The target was a mannose-6-phosphate isomerase-like protein of the cupin superfamily.

Target sequence: MVRAGDAIENPVSGERITFVRTSEQTGGALAEMDLELSPAAFLAAEHIHRSQEEKFEVVEGRILLRCAGVETVSGPGESVVVPPGSPHSWAPYGGAGARVRLTFTPGAGIEQFFDDFFRLAREGRMNAKGMPPLTTSARLGLAHDLYLAGPPVPLQRAAFRVLVGVSRLIPGS

Starting binder sequence: LQEQIIRIFKKALPILERLAKRLAMKVAGNDNPEEVIAAYKATGNGDKEDAEELIFVHSLVKLLKQLIIFYGP

Folding the sequences together gives this model.
């Protein structure tokens, strides 16, 4: 169980998260965390949170955020809100790291996604592109209503269900 | 298993890409699926069944491309 004050790292992507308020603490209303980005930090894939809003509040440094095809460079005191279903990606901007306060509304237990995903990186179960194995990625995407940008979500859901079904051929994974 | 799945995707991809181009030509005389789909969505002009088949096949092409990018060698 993720608790407020817990910190996690992704050594592959250069991200560190400290959880500030959990979904449980807020009765599901939101989840709030601090995201620290090293200068070389990266996001594995442009993606969609189908049922959550994501707010980025820049505390330190700058980020380039792409949302629905619109790029914004944001510095300290500035914020961007990504609506549910909007494709988005980010990167540190200007050759330095950044600190960003992230808020997911509703929280929907998203902290468990980050904990599982970052743990896979620390366990050496993530490729250099920052992705866990294909069937694990499918499982996480379905569990957290999280999808790649581009292909239609219903097609991705169908494909992910097939991939999870196929993974039953590998017991004890 | 992942290697086998990706190998299947890599073999299927050029077949699906050729099919999407043929469907785009059938719908609008243009072999660019993205342009044909955008025009169909904007105007509604063209055979609905052919356009929907094109949309499905092209969506599958896009999904396979992304999975190969992220999980291929």
């Amino acid at each position: 169980m993720v608790r407020a004050g817990d910190a996690i790292e992704n050594p592959v992507s250069g991200e560190r998260i400290t959880f500030v308020r959990t979904s449980e603490q807020t009765g599901g209303a939101l989840a709030e965390m601090d995201l620290e980005l090293s200068p070389a930090a990266f996001l594995a894939a442009e993606h969609i949170h189908r049922s959550q809003e994501e707010k980025f509040e820049v505390v330190e440094g700058r980020i380039l955020l792409r949302c629905a095809g619109v790029e914004t460079v944001s510095g300290p005191g500035e914020s961007v809100v990504v609506p549910p279903g909007s494709p988005h990606s980010w990167a540190p901007y200007g050759g330095a790291g950044a600190r960003v306060r992230l808020t997911f509304t509703p929280g929907a237990g998203i902290e468990q996604f980050f904990d599982d995903f970052f743990r896979l990186a620390r366990e050496g179960r993530m490729n250099a592109k920052g992705m866990p194995p294909l069937t694990t990625s499918a499982r996480l995407g379905l569990a957290h209503d999280l999808y790649l940008a581009g292909p239609p979500v219903p097609l991705q859901r169908a494909a992910f269900r097939v991939l999870v079904g196929v993974s039953r051929l590998i017991p004890g994974s | 298993l992942q290697e086998q799945i990706i190998r299947i995707f890599k073999k299927a991809l050029p077949i699906l890409e050729r099919l999407a181009k043929r469907l785009a030509m059938k719908v609008a005389g243009n072999d660019n699926p993205e342009e044909v789909i955008a025009a169909y969505k904007a105007t509604g002009n063209g055979d609905k069944e052919d356009a929907e088949e094109l949309i499905f096949v092209h969506s599958l092409v896009k999904l396979l491309k992304q999975l190969i990018i992220f999980y291929g060698p």

All structures and binding changes described here were computed, and none was measured in an experiment.

## Step 1: Positions 2 and 72

The binder was edited from Q to M at position 2, in helix 1, and from G to S at loop position 72, and it ranked worse than the start. M2 still lay against target L134, but methionine could not keep glutamine's hydrogen bond to that residue's backbone. Binder L1 also lost target V166.

These losses may have outweighed the gains: a backbone hydrogen bond from S72 to target K129, and new contacts from binder L67 and Y71 to target L134 and P132, respectively. Neither edit could be blamed alone, and the start remained the current lead.

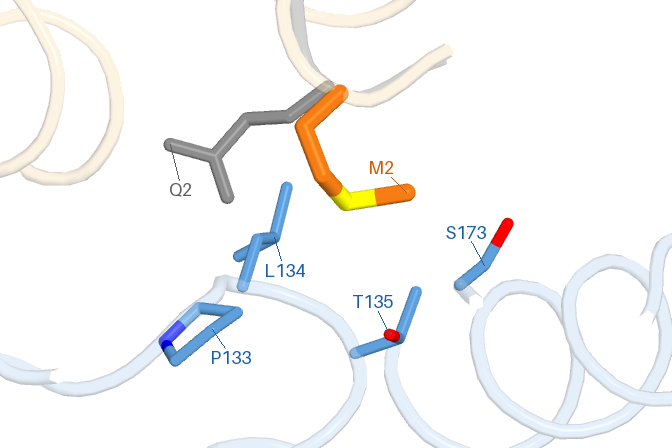
Q to M at position 2, with the old side chain gray, the new one orange, and target P133, L134, T135 and S173 blue. Dashes in these pictures mark polar contacts in a single prediction; some don't hold up in repeat predictions, and the text doesn't count them.

## Step 2: Position 56

Changing F to I at position 56, in helix 3, left predicted binding about the same. The phenylalanine had only grazed target L155, and isoleucine made no lasting contact, so the ring probably contributed little. F56 stayed.

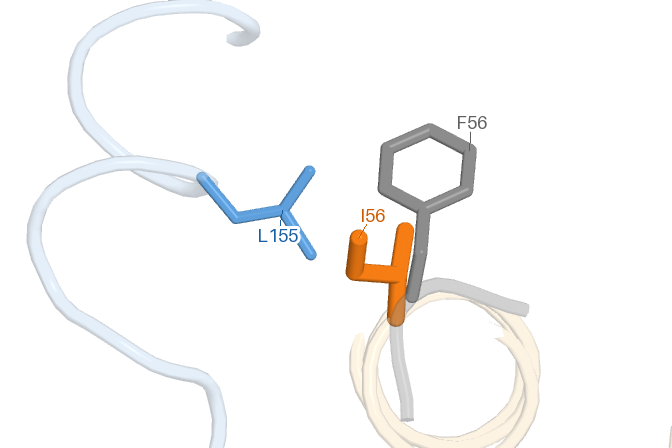
F to I at position 56, with target L155.

## Step 3: Position 60

L to M at position 60, also in helix 3, was computed to be neutral. The flexible methionine settled against target L155, which leucine had hardly reached, but closer contact brought no clear advantage. The edit was not kept.

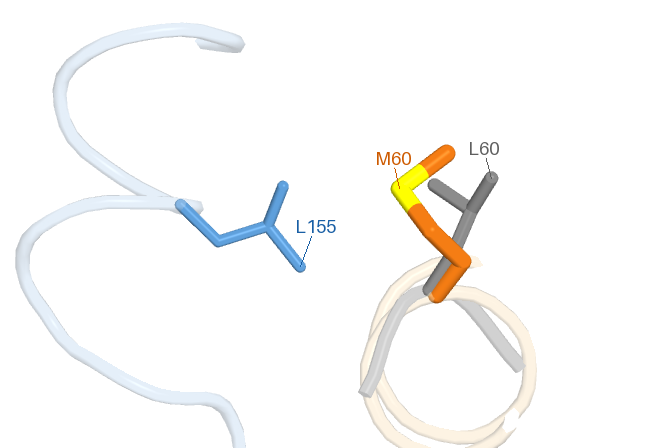
L to M at position 60, with target L155.

## Step 4: Position 71

With Y to I at position 71, in helix 3, the design was predicted to bind far worse. Tyrosine had nestled against target M131, P133 and L134 while hydrogen bonding to S137. Isoleucine offered neither a broad ring nor a hydroxyl, a likely reason for the drop, although the variant could not be placed reliably on the target. Y71 was retained.

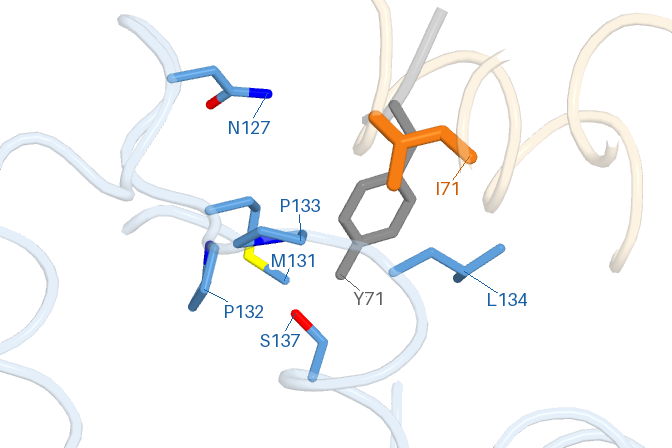
Y to I at position 71, with target residues including M131, P133, L134 and S137.

## Step 5: Position 5

Predicted binding was weaker after I to R at position 5, in helix 1. Isoleucine had rested on target L134 and L163. Arginine kept L163 and hydrogen bonded to target T135, but gave up L134, and binder L1 and Q2 lost their packing too. A long, charged side chain apparently suited this nonpolar patch poorly, and the edit was dropped.

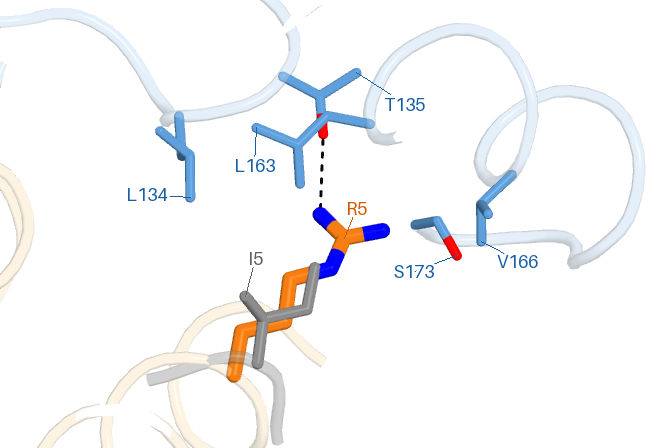
I to R at position 5, with target residues including L134, T135 and L163.

## Step 6: Position 1

L to Q at position 1, in the binder's opening loop, ranked about level with the current lead. Leucine's nonpolar contacts with target V166 and I170 gave way to a glutamine contact with target S173, suggesting that this end of the chain could adapt. L1 remained.

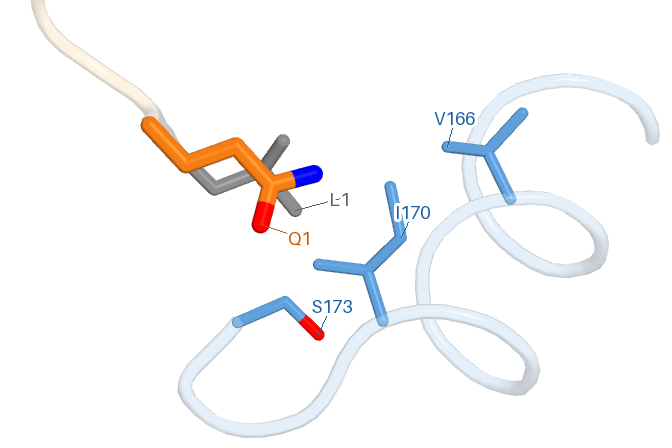
L to Q at position 1, with target V166, I170 and S173.

## Step 7: Position 71 again

Y to L at position 71 was computed to be highly unfavorable and was discarded. No dependable bound arrangement emerged. As with isoleucine, hydrophobicity alone seemed unable to replace tyrosine's fit against target M131, P133 and L134 and its hydrogen bond to S137.

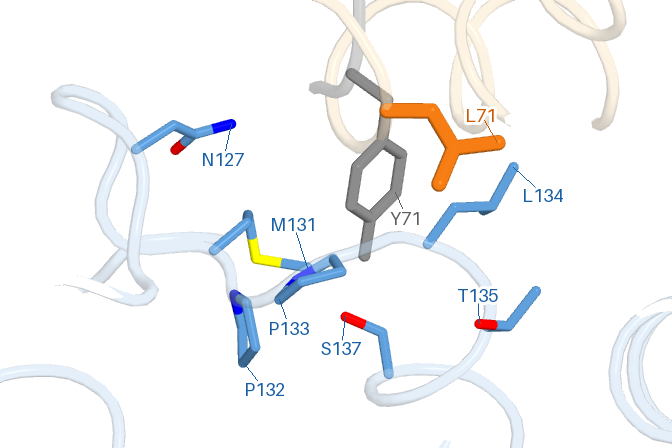
Y to L at position 71, overlaid on the earlier design's pose, with target residues including M131, P133, L134 and S137.

## Step 8: Positions 1 and 2

Combining L to S at position 1 with Q to M at position 2 made predicted binding far weaker. L1 had covered target V166 and I170, and Q2 had hydrogen bonded to the backbone of target L134. Removing both side chains may have loosened the start of helix 1, but the variant's placement was too uncertain to show this. Neither edit was tested alone, and neither was kept.

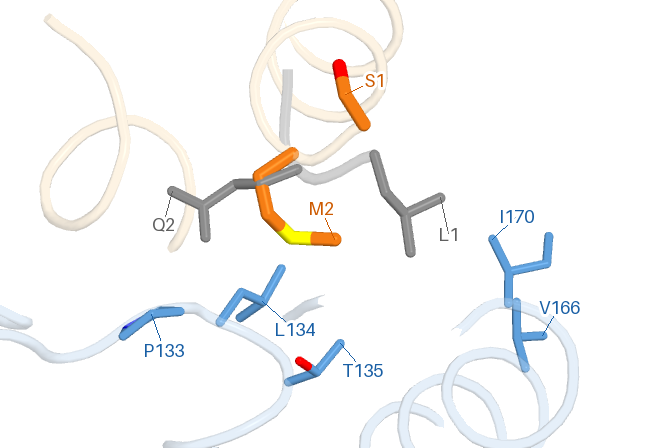
L to S at position 1 and Q to M at position 2, with target residues including L134, V166 and I170.

## Step 9: Positions 63 and 72

A variant with L to V at position 63, in helix 3, and G to Y at position 72 ranked far worse. L63 had sat against target P151 and L155, while G72 only brushed target K129. Valine may have been too short, or tyrosine too bulky for the loop. With paired edits and no trustworthy model of the complex, the cause stayed open, and both were set aside.

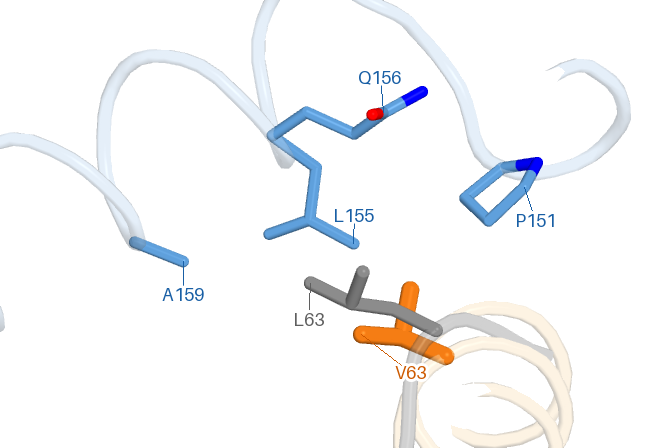
L to V at position 63, with target P151, L155, Q156 and A159.

## Step 10: Positions 9 and 56

After F to Y at position 9, in helix 1, and F to Y at position 56, the design was predicted to bind worse. F9 had made no stable target contact and Y9 only skimmed target L163, while position 56 stayed at the fringe of target L155. These contacts did not explain the decline. Both phenylalanines were retained.

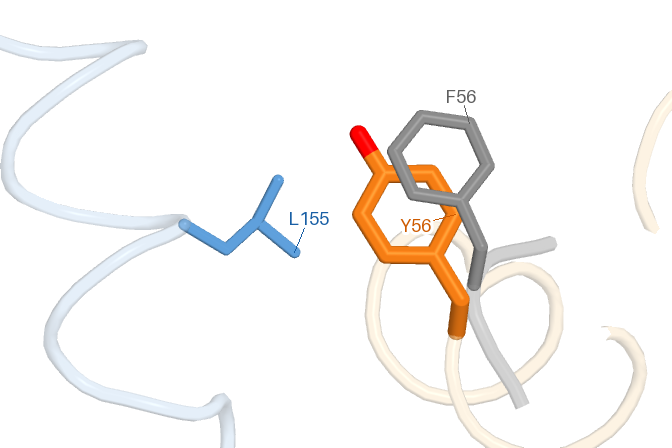
F to Y at position 56, with target L155.

## Step 11: Position 62

K to E at position 62, in helix 3, was computed to be favorable, and the variant became the current lead. Lysine had lightly touched target G150 and P151, and glutamate only grazed P151, so direct contacts offered no explanation. Reversing the charge might have helped through longer-range electrostatics or interactions within the binder.

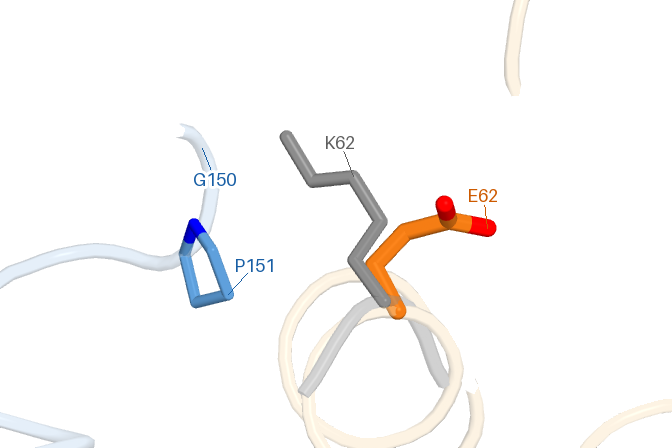
K to E at position 62, with target G150 and P151.

## Step 12: Position 32

Predicted binding was essentially unchanged by N to D at loop position 32. Neither residue held a contact with the target, so the added negative charge had no obvious partner there. The current lead kept N32.

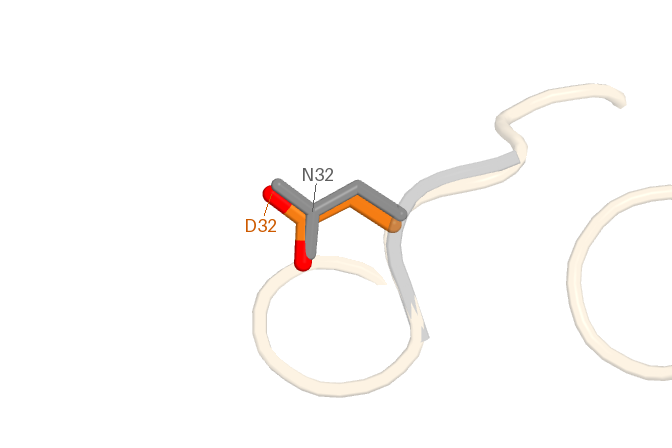
N to D at position 32, with no target residue near enough to be drawn.

## Step 13: Position 63

L to I at position 63 ranked far worse and was rejected. Isoleucine still met target P151 and L155, but binder I5 lost target L163. Binder Y71 also stopped packing against target S137, while gaining a hydrogen bond to the backbone of target P132. Because isoleucine matches leucine in size but branches closer to the backbone, its shape may have shifted how the binder sat.

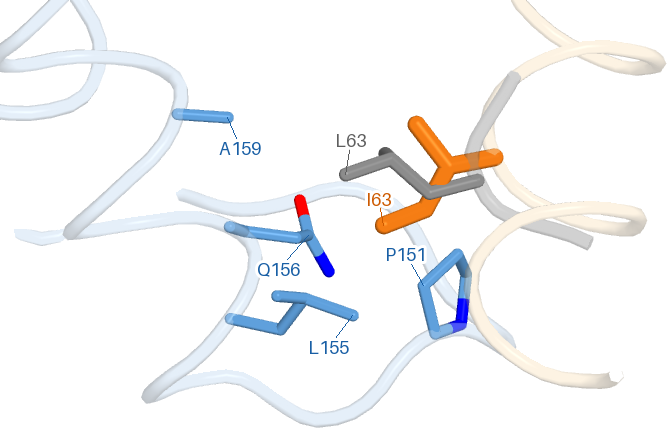
L to I at position 63, with target P151, L155, Q156 and A159.

## Step 14: Position 66

With Q to L at position 66, in helix 3, predicted binding was stronger. Glutamine had hydrogen bonded to the backbone of target A149 and leaned on target P151. Leucine gave up the bond, kept P151 and reached target L148, suggesting that nonpolar packing was worth more here than the polar link. L66 joined E62 in the current lead.

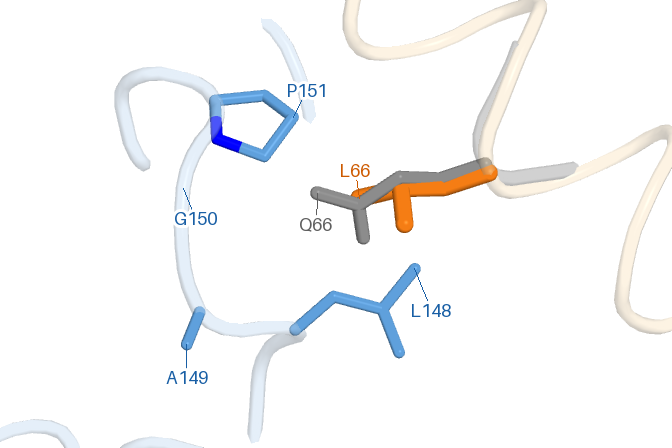
Q to L at position 66, with target L148, A149, G150 and P151.

## Step 15: Positions 60 and 69

L to V at position 60 and I to Y at position 69, both in helix 3, together ranked better. V60 engaged target L155, which leucine had scarcely touched. Y69 preserved the backbone hydrogen bond to target K129 and added packing against it, while neighboring binder F70 gained contacts with target A44 and K129.

Aromatic rings can lie along lysine's nonpolar stem, which may have helped, but neither edit could be credited separately. Both were carried forward.

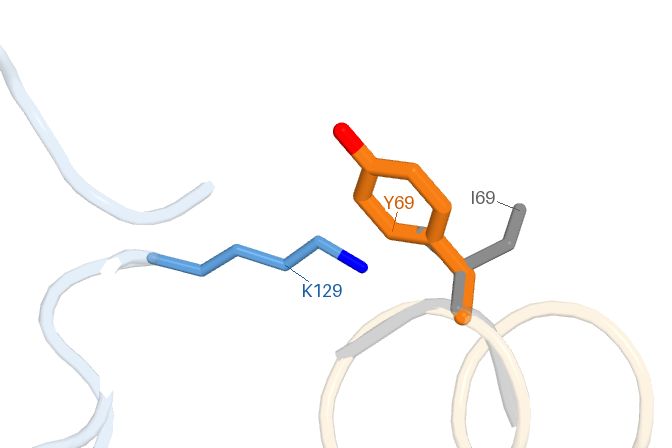
I to Y at position 69, with target K129.

## Step 16: Position 67

After L to F at position 67, in helix 3, the design was predicted to bind about as well as the current lead. Leucine had made only glancing contact with target L134 and L148, whereas phenylalanine pressed against target L134, A159, F160 and L163. However, binder I5 lost target L134 and binder L1 lost target S167, perhaps cancelling the gain. L67 stayed.

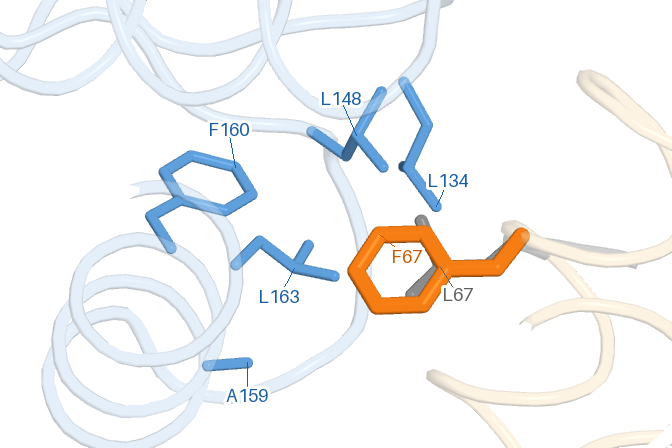
L to F at position 67, with target L134, L148, A159, F160 and L163.

## The final design

The best design came from step 15 and ranked far better than the start, with a confidently predicted interface. It carried L to V at position 60, K to E at position 62, Q to L at position 66 and I to Y at position 69.

Final binder sequence: LQEQIIRIFKKALPILERLAKRLAMKVAGNDNPEEVIAAYKATGNGDKEDAEELIFVHSVVELLKLLIYFYGP

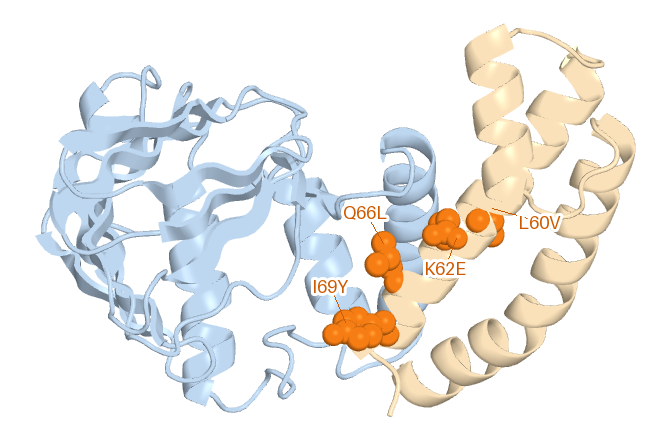
The final complex, with the target pale blue, the binder pale orange and the side chains that differ from the start as orange spheres.

## What the predictions favored

The predictions favored a largely nonpolar face on binder helix 3. Tyrosine was strongly preferred at position 71, where it covered target M131, P133 and L134 and hydrogen bonded to S137, as was leucine at position 63, against target P151 and L155. Leucine at position 66 suited target L148 and P151. Binder V60 and Y69 were favored as a pair, and E62 for reasons the contacts left unclear. Binder S59 and F70 also lined the interface but were never varied.

On helix 1, the favored arrangement was a nonpolar I5 against target L134 and L163, with Q2 bonding to the target backbone. Single edits at binder positions 1, 32, 56, 60 and 67 made little difference, even when they added contacts. The predictions argued against isoleucine or leucine at 71, isoleucine at 63 and arginine at 5, and against the pairings of M2 with S1 or S72, V63 with Y72, and Y9 with Y56.